The target is the bacterial 3-oxoacyl-[acyl-carrier-protein] reductase MabA, an enzyme of fatty acid synthesis, and the binder is a nanobody of 115 residues. Both chains are numbered sequentially from their first residue.

Target sequence: MTRRTALVTGANGGIGSAVCDRLRAAGVAVRTMDVAGPADVIVDLSADEIPAEATGDVDICVSVAGVVGTFAPAHSMSAKKWSRDIDVNLTGSFRVIQACLPGMRERRFGRIVAISSMAGQLGSPGKVAYAASKAGLHGMIRTIAIENCSLGITANCVLPGMIATPPVLALPEADQERIRAAVPSGRFGRPDEVADLVAFLARDASGYITAQEIGIDGGLQLNSLYVGPTRTGRADG
Starting nanobody: QVQLQESGGGLVQAGGSLRLSCAVSGITIKYADLYWYRQAPGKQRELVAIINPQGDTDYADSAKGRFTISRDNTKNTVYLQMDNLKPEDTAVYYCNAQLVPFSYWGQGTQVTVSS

Co-folded model of the target and the binder:
């Protein structure tokens, strides 16, 4: 059996590094891509050409790279900040996936997983460009999936909720607790939990799962049942 | 406890310069979007400058070419260099840090530009 090759963008981030670790543990040859080193390919997806040698042999394309963008209410969001989120999160993801497709089509095998966000489905105050960029992935991935499914290629979005990544863990503990209280499961998700789902979708055996938007959010999208008296810390006082 | 402490304000003549500092404690600014706002008497608070974690900057039209925002993550401090100051720059200047989903504000420092 020929060893599969994966390309992981945003490989230095919390989710990206966990994905790399999980795929390596599954025997996959992992090529890393990030805007900064250490990485096998250093590329700014908003500006740089993607080297052809980085993508031609890719069997598993995991698009993790993204920016959360500058917080601003929609009425005051600058065009520059709007465009940055679109250029990195949506256009950049498309460019990488597009570059991987010819080889996948020729070999009649591909696994494409784009990391979206629950913000793309639910919105997020102050993050209009981020939410739009992540929601745009959903239509893009469905289209790629339909166009390529007869060739053994799947394409899916994973939609994380609140994941314990370095920026989240840098918040003061009281603020972290406010976030956990809003999640029905009462905790952050772990990067390795997201990575396990990505690895599952990337398996040869996952060929019937395509065009999906799969939430991994601890129930965040259904918070009305979660905000009962005991969940908000009301039992303390 | 998160605290943002602005300093460097004061009285300056038109055409002069000031450098504002905002020392942050209780969080690291490494992952934060950082902002300077200002509020003149009787006016709404307005955005002046932004710098994101990657160092990308943006400015209000009134500040472009005259003001420069910068960050020093090792000192946990954000700066606003203000050159060629005009009387209409007179305001209380506030620093703000956004570390998703929370917003943290300083108390402000007065800048007064005399003609």
């Amino acid at each position: 059996m020929t060893r599969r090759t994966a390309l992981v963008t945003g490989a230095n981030g919390g989710i990206g590094s966990a994905v790399c670790d999980r795929l390596r543990a599954a025997g996959v040859a992992v090529r890393t891509m990030d805007v900064a080193g250490p990485a096998d390919v250093i590329v700014d997806l908003s500006a740089d050409e993607i080297p052809a040698e980085a993508t031609g042999d890719v069997d598993i394309c995991v698009s993790v790279a993204g920016v959360v963008g500058t917080f601003a209410p929609a009425h005051s969001m600058s065009a520059k900040k709007w465009s940055r989120d679109i250029d990195v999160n949506l256009t950049g993801s498309f460019r990488v996936i597009q570059a991987c497709l010819p080889g996948m089509r020729e070999r009649r095998f591909g696994r494409i997983v784009a990391i979206s966000s629950m913000a793309g489905q639910l919105g997020s105050p102050g993050k209009v460009a981020y939410a739009a960029s992540k929601a745009g992935l959903h239509g893009m991935i469905r289209t790629i999936a339909i166009e390529n499914c007869s060739l053994g290629i799947t394409a899916n979005c994973v939609l994380p909720g609140m994941i314990a990544t370095p920026p989240v863990l840098a918040l003061p503990e009281a603020d972290q607790e406010r976030i956990r209280a809003a999640v029905p499961s009462g905790r952050f998700g772990r990067p390795d939990e997201v990575a396990d789902l990505v690895a599952f979708l990337a398996r040869d055996a996952s060929g019937y799962i395509t065009a999906q938007e799969i939430g991994i959010d601890g129930g965040l999208q259904l918070n009305s049942l979660y905000v009962g008296p005991t969940r908000t810390g009301r039992a303390d006082g | 406890q998160v605290q943002l402490q602005e300093s460097g304000g004061g009285l300056v003549q038109a055409g002069g310069s000031l450098r504002l500092s905002c020392a942050v404690s209780g969080i690291t600014i490494k992952y934060a979007d950082l902002y300077w706002y200002r509020q003149a008497p009787g006016k709404q608070r307005e955005l002046v400058a932004i710098i994101n974690p990657q160092g990308d900057t943006d400015y209000a039209d009134s500040a472009k070419g005259r003001f420069t925002i910068s960050r020093d993550n090792t000192k946990n401090t954000v700066y606003l260099q203000m050159d060629n100051l005009k009387p209409e720059d007179t305001a209380v200047y506030y620093c703000n840090a956004q570390l998703v989903p929370f917003s943290y504000w300083g108390q402000g420092t007065q800048v007064t530009v005399s003609s």

No nanobody described here was made or tested; the structures, the contacts and the effects on binding are all computed predictions.

The modelled site on the target had three parts. One was a helix with a strong positive character, carrying Lys80, Lys81 and Arg84, with Asp85 among them. Beside it lay loops containing Val67 to Phe71, Ser78 and Lys127. The third part was greasier: Pro166 to Val168, Ala170, Leu171 and Pro172, followed by a helical stretch with Asp175, Arg178 and Ile179.

In the starting design, CDR1 residue Tyr31 packed on target Pro166, Pro167 and Ala170, while Tyr35 packed on target Thr70 and hydrogen-bonded to the backbone of Phe71. In CDR2, Ile50 covered target Thr70 and Lys81, and Asp58 hydrogen-bonded to Ser78. In CDR3, Leu99 and Phe102 filled the greasy part, and Tyr104 hydrogen-bonded to target Asp175. Each step below was compared with the working design, meaning the best one so far.

### Step 1: Thr28Ala, Phe102Asp and Tyr104Gln

One CDR1 and two CDR3 residues of the binder changed together. The set was predicted to hurt binding, so the starting design remained the working design. Phe102 had packed on target Leu171, Asp175, Arg178 and Ile179, and Tyr104 had hydrogen-bonded to Asp175; Thr28 had only grazed Ala170. The variant's pose was too uncertain for its new contacts to be read. One likely factor is that Asp102 put a charge where a greasy ring had been, but the three effects cannot be separated.

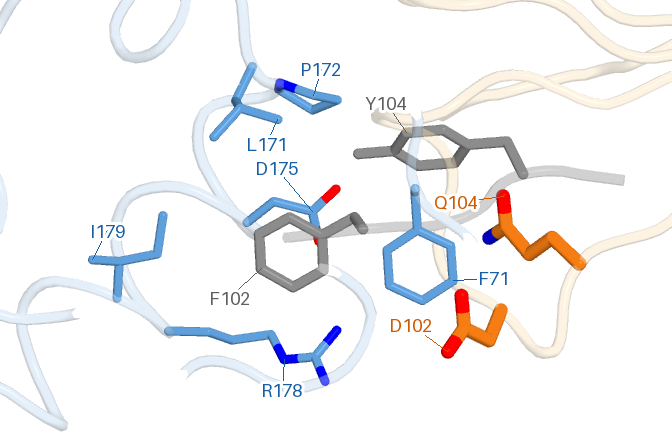
With the old side chains in gray, the new ones in orange and the target in blue, Phe102Asp and Tyr104Gln are laid onto the earlier pose near target Leu171, Asp175, Arg178 and Ile179. Here and below, any dashes link polar atoms that lie close in one sampled model; some don't hold up in repeat predictions, and the text doesn't count them.

### Step 2: Asn52Gln and Thr57Ser

Both mutations fell in CDR2 of the binder, facing the target's lysine-rich helix. The predicted affinity showed no real departure from the working design, which was kept. Asn52 had lightly touched target Thr70 and Lys81, and Gln52 did the same while also reaching Gly69. Residue 57 kept its light contact with Lys80 and Lys81. Both swaps preserved the polar, uncharged character of the side chain, which probably explains the small effect.

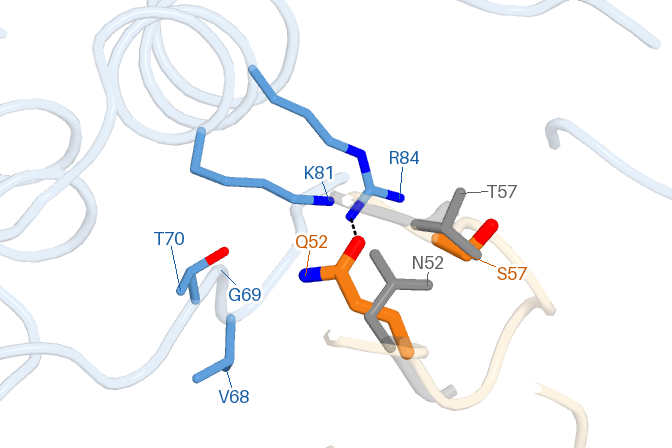
Asn52Gln and Thr57Ser are shown near target Gly69, Thr70, Lys81 and Arg84.

### Step 3: Asp56Val, Phe102Tyr and Tyr104Pro

Here one CDR2 residue and two CDR3 residues of the binder were replaced. The predicted outcome was a loss of affinity, and the working design stayed as it was. Asp56 had lightly touched target Lys81 and Arg84, Phe102 had packed against the greasy patch, and Tyr104 had bonded to Asp175. No reliable pose emerged for the variant. Proline cannot offer the side-chain hydrogen bond that tyrosine can, which may have contributed, though the blame cannot be divided among the three.

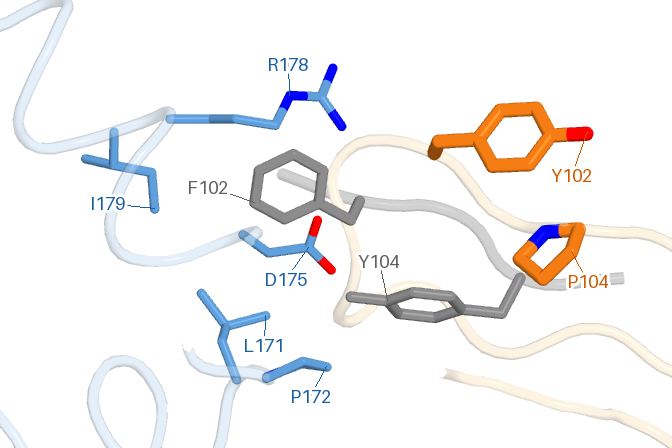
Phe102Tyr and Tyr104Pro are laid onto the earlier pose near target Leu171, Asp175, Arg178 and Ile179.

### Step 4: Tyr31Asn and Leu99Tyr

These two binder positions, one in CDR1 and one in CDR3, both lay over the target's proline and alanine loop. The predicted direction for binding was downward, and the pair was not carried forward. Tyr31 had packed on target Pro166, Pro167 and Ala170, and Leu99 on Ala170 and Leu171. The new contacts could not be trusted. Asn31 is smaller and more polar than tyrosine, so it probably covered the prolines less well; what Tyr99 did on its own remained open.

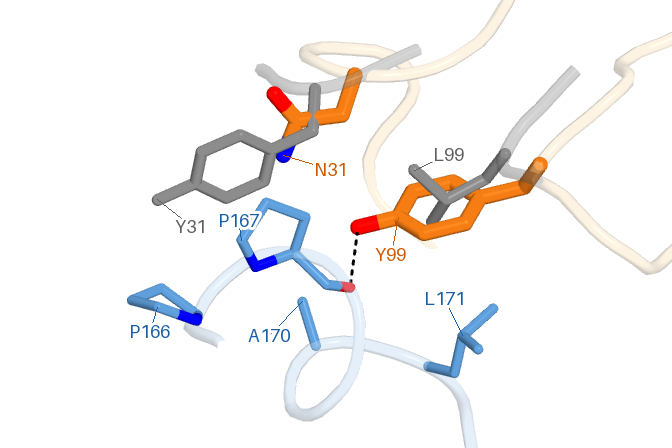
Tyr31Asn and Leu99Tyr are shown near target Pro166, Pro167, Ala170 and Leu171.

### Step 5: Asp56Phe and Ser103Gly

The first mutation was in CDR2 of the binder and the second in CDR3. Together they were predicted to help binding, and the double mutant became the working design. Asp56 had only grazed target Lys81 and Arg84, whereas Phe56 packed on Lys80 and Lys81. Residue 103 had no steady target contact before or after. A large ring can lie against the long carbon chains of lysines, a plausible source of the gain, although Ser103Gly was never tested apart.

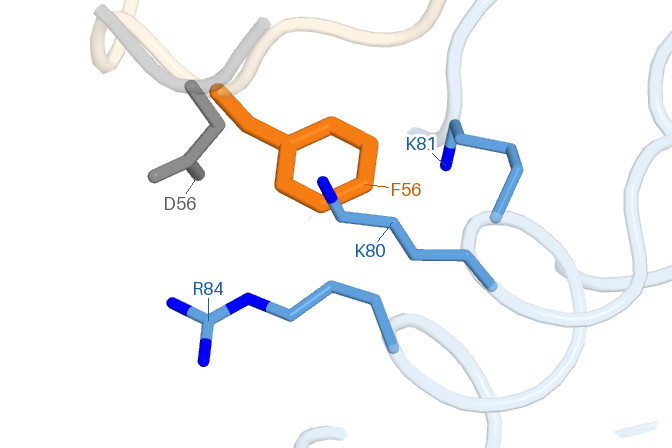
Asp56Phe is shown near target Lys80, Lys81 and Arg84.

### Step 6: Thr28Ser, Phe56His and Leu99Tyr

This set touched all three CDRs of the binder, including the newly placed Phe56. Its predicted affinity was a steep decline from the working design, which was retained. Phe56 had packed on target Lys80 and Lys81, Leu99 on Ala170 and Leu171, and Thr28 had barely met Ala170. Again the variant's pose was too unsure to read. Histidine is smaller and more polar than phenylalanine, so it may have covered the lysines less well, but the loss belongs to the set.

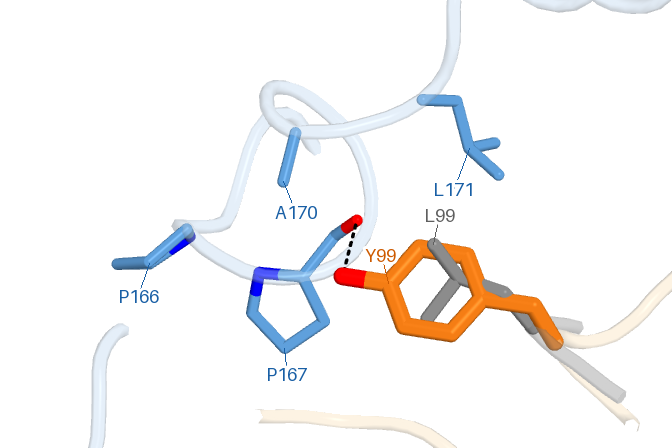
Leu99Tyr is shown near target Pro166, Pro167, Ala170 and Leu171.

### Step 7: Asp33Asn

This single CDR1 mutation removed a negative charge from the binder. The predicted outcome was a loss of affinity, and Asp33 was kept. Asp33 had packed on target Thr70, while Asn33 only brushed Val68 and Gly69. Nearby, Ile50 stopped packing on Thr70, though Asp58 began packing on Lys81. The weaker hold on Thr70 may account for the loss.

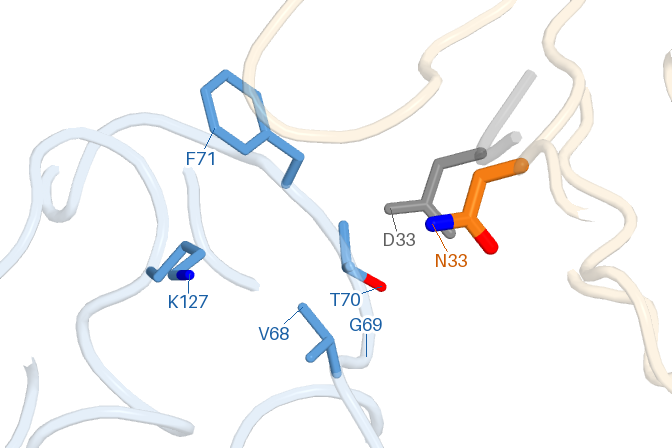
Asp33Asn is shown near target Val68, Gly69, Thr70 and Lys127.

### Step 8: Asn52Glu

Position 52 of the binder, in CDR2, now received a negative charge. Binding was predicted to move upward, and Glu52 was carried forward. Asn52 had merely touched target Thr70; Glu52 formed salt bridges with Lys81 and Arg84. There were costs, since Glu52 also sat close to the like-charged Asp85 and Ile50 lost its packing on Thr70. Opposite charges attract, and the two new salt bridges probably outweighed those costs.

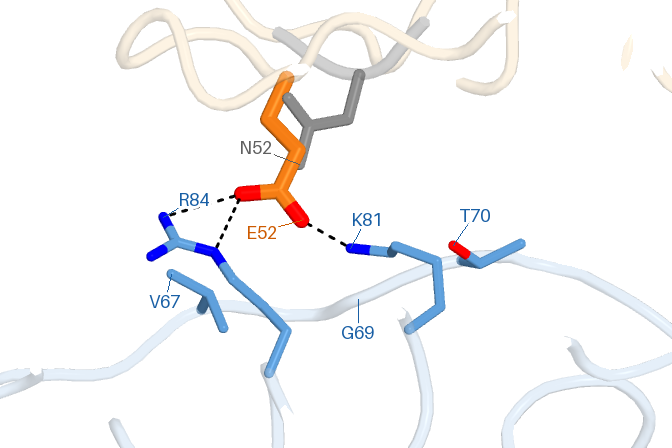
Asn52Glu is shown near target Thr70, Lys81 and Arg84.

### Step 9: Phe102Gly

This mutation stripped the side chain from a central CDR3 position of the binder. It was predicted to hurt binding, so Phe102 stayed. Phe102 had packed on target Leu171, Asp175, Arg178 and Ile179, and Gly102 made no steady contact with the target. The likely reason is simple: glycine has no side chain to fill that space. Because the mutation was made alone, the loss can be assigned to this position.

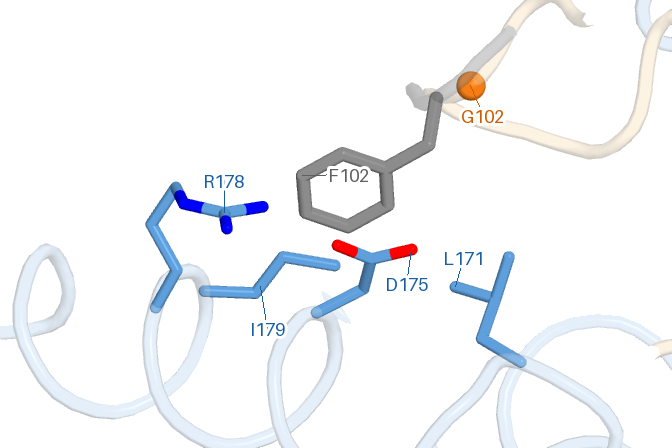
Phe102Gly is shown near target Leu171, Asp175, Arg178 and Ile179.

### Step 10: Glu52Asp

The binder's new CDR2 acid was shortened by one carbon, with its charge unchanged. The predicted affinity stayed level with the working design, which kept Glu52. Asp52 held the salt bridges with target Lys81 and Arg84 and was no longer close to Asp85. Phe56 now packed on Lys80, and the backbone of Thr57 hydrogen-bonded to Lys80. The preserved charge probably mattered more than the length of the side chain.

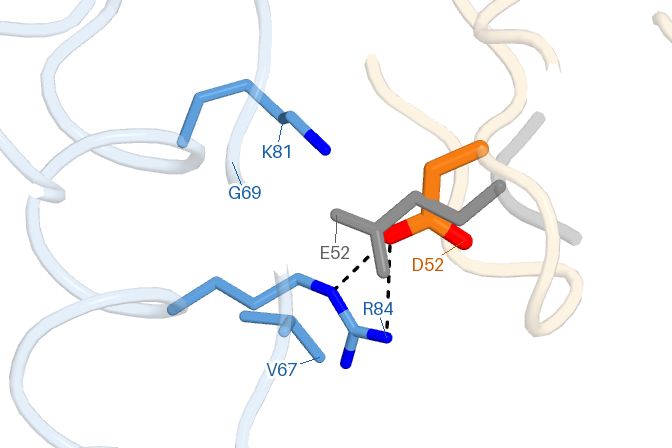
Glu52Asp is shown near target Lys81 and Arg84.

### Step 11: Thr28Ile

This CDR1 mutation exchanged a small polar side chain of the binder for a larger greasy one. The predicted outcome was a loss of affinity, and Thr28 was retained. Thr28 had only skimmed target Ala170, whereas Ile28 packed on it, and Tyr35 gained a hydrogen bond to Thr70. On paper the contacts had grown, so they do not explain the result.

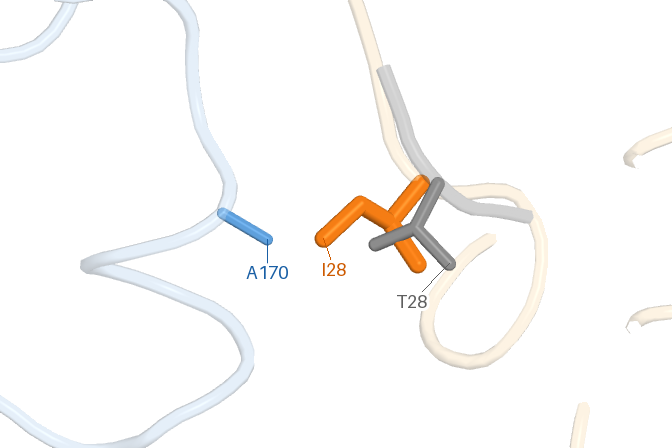
Thr28Ile is shown near target Ala170.

### Step 12: Asp33Asn, Gln98Glu and Pro101Ile

One CDR1 mutation, already seen alone in step 7, was joined by two in CDR3 of the binder. The predicted direction was strongly upward, and all three entered the working design. Asn33 now packed on target Thr70 and hydrogen-bonded to the backbone of Gly69. Gln98 had packed on Phe71; Glu98 instead formed a salt bridge with Lys127. Ile101 kept the packing on Ile179 that Pro101 had made. Unmutated Val100 moved from Val68 to Pro167, Val168 and Leu171. The new charge pair may have helped, but no single mutation can be credited.

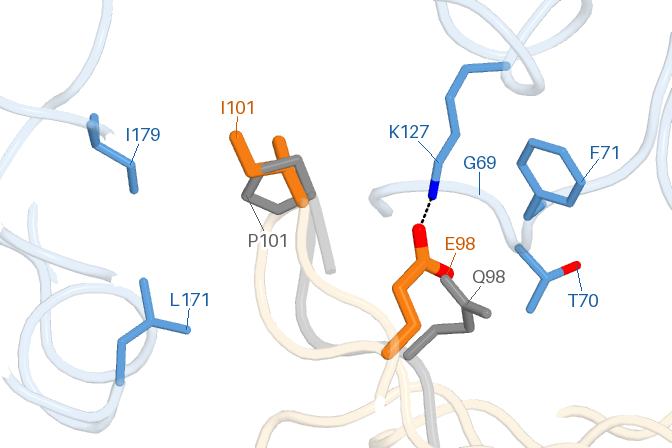
Gln98Glu and Pro101Ile are shown near target Phe71, Lys127, Leu171 and Ile179.

### Step 13: Leu99Phe

This lone CDR3 mutation swapped one greasy side chain of the binder for a bulkier, aromatic one. It was predicted to hurt binding, and Leu99 was kept. Both side chains packed on target Ala170 and Leu171, so the listed contacts do not explain the loss. The ring's extra bulk may have fitted less comfortably, though that is only a guess.

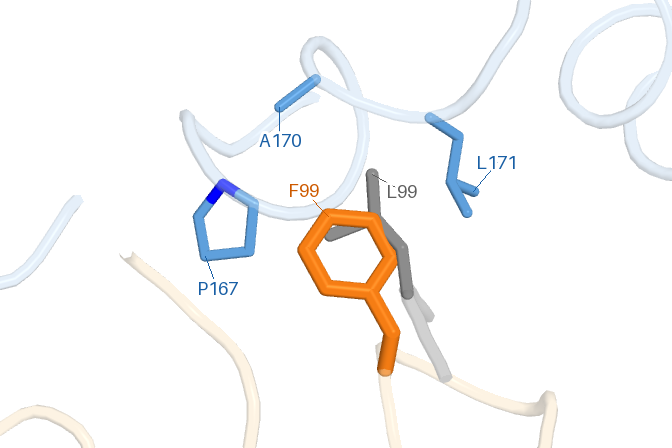
Leu99Phe is shown near target Pro167, Ala170 and Leu171.

### Step 14: Tyr31Lys, Asn33Arg and Phe56Met

Two CDR1 positions and one CDR2 position of the binder changed, adding two positive charges. The predicted affinity fell far below that of the working design, which was left as it was. Lys31 packed only on target Pro167, losing Pro166 and Ala170. Arg33 hydrogen-bonded to the backbones of Val68 and Gly69 but no longer packed on Thr70. Met56 barely touched Arg84, where Phe56 had packed on both Lys80 and Arg84. Asp58 gained a salt bridge with Lys81. Adding positive charge near an already positive surface was probably unhelpful, but the shares are unknown.

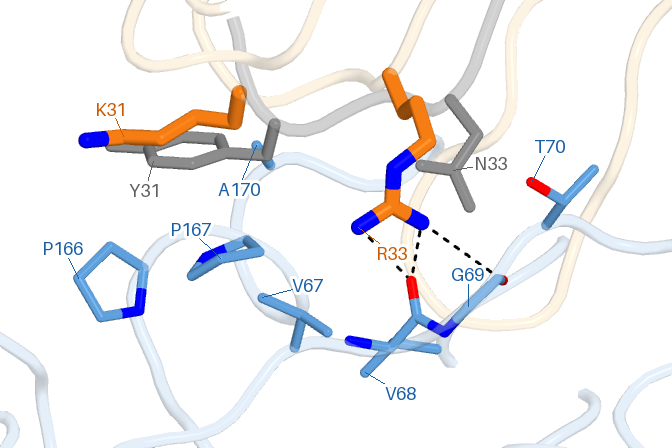
Tyr31Lys and Asn33Arg are shown near target Val68, Gly69, Thr70, Pro166 and Pro167.

### Step 15: Gly55Phe

This mutation put a large ring at the smallest residue of the binder's CDR2. The predicted outcome was no real change in affinity, and Gly55 stayed. Neither Gly55 nor Phe55 had a steady contact with the target. The ring probably pointed at nothing it could use, so its size brought no benefit.

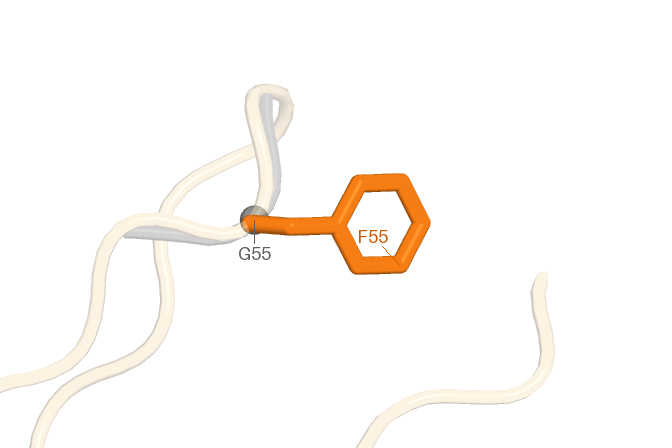
Gly55Phe is shown with no target residue close enough to be drawn.

### Step 16: Asn33Lys, Tyr35Lys and Leu99Met

Two CDR1 residues of the binder became lysines and one CDR3 leucine became methionine. The predicted direction was downward, and the set was not adopted. Lys33 packed on target Gly69 and Thr70 and hydrogen-bonded to the backbone of Val68, but sat close to the like-charged Lys127. Lys35 only brushed Thr70 and Phe71, where Tyr35 had packed and hydrogen-bonded. Met99 kept the contacts of Leu99. Charge repulsion and the lost tyrosine are both plausible causes.

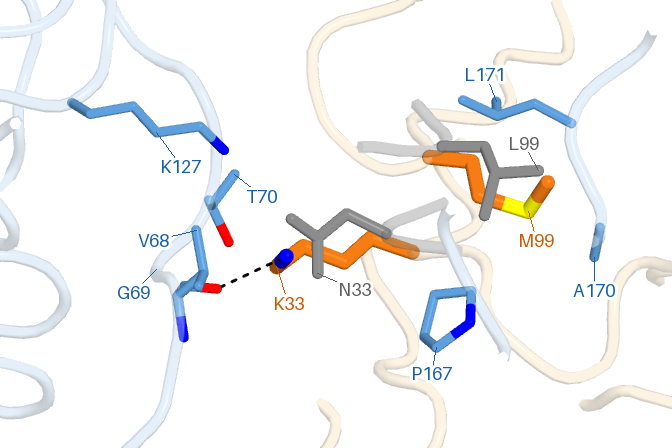
Asn33Lys and Leu99Met are shown near target Val68, Gly69, Thr70, Lys127 and Leu171.

### The final design

The best design overall was the one reached in step 12, predicted to bind far better than the start. It carried Asp33Asn, Asn52Glu, Asp56Phe, Gln98Glu, Pro101Ile and Ser103Gly.

Final nanobody: QVQLQESGGGLVQAGGSLRLSCAVSGITIKYANLYWYRQAPGKQRELVAIIEPQGFTDYADSAKGRFTISRDNTKNTVYLQMDNLKPEDTAVYYCNAELVIFGYWGQGTQVTVSS

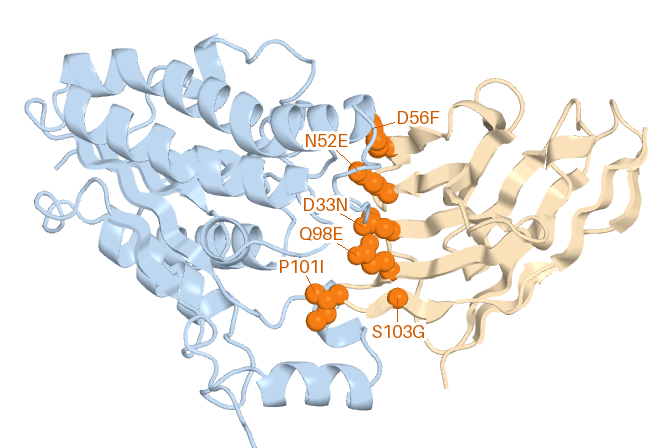
The whole final complex is shown with the target in pale blue, the nanobody in pale orange and the mutated side chains as orange spheres.

### What this target wants from a binder

Facing target Lys81 and Arg84, the predictions favored an acid at binder position 52: Glu brought a gain on its own, and Asp did about as well. An acid at 98, near Lys127, appeared only within a winning set, so its value is likely but unproven. Next to the lysines, position 56 seemed to suit a large aromatic ring; His and Met there occurred only in losing sets.

Against the greasy patch, Phe102 was the clearest anchor, since removing its side chain alone cost predicted affinity, and Asp and Tyr fared no better in combinations. Leu99 was also best left alone: Phe lost by itself, and Tyr and Met lost in company. Tyr31, Tyr35 and Tyr104 appeared worth keeping, though they were only ever changed alongside other residues.

Position 33 depended on its surroundings. Asn lost alone in an earlier design, yet belonged to the strongest set later, while Arg and Lys appeared only in losing sets. The predictions therefore advise against adding positive charge here, against trading greasy anchors for polar or missing side chains, and against assuming that more contact means tighter binding, as Thr28Ile showed. Bulk without a partner, as at position 55, gained nothing.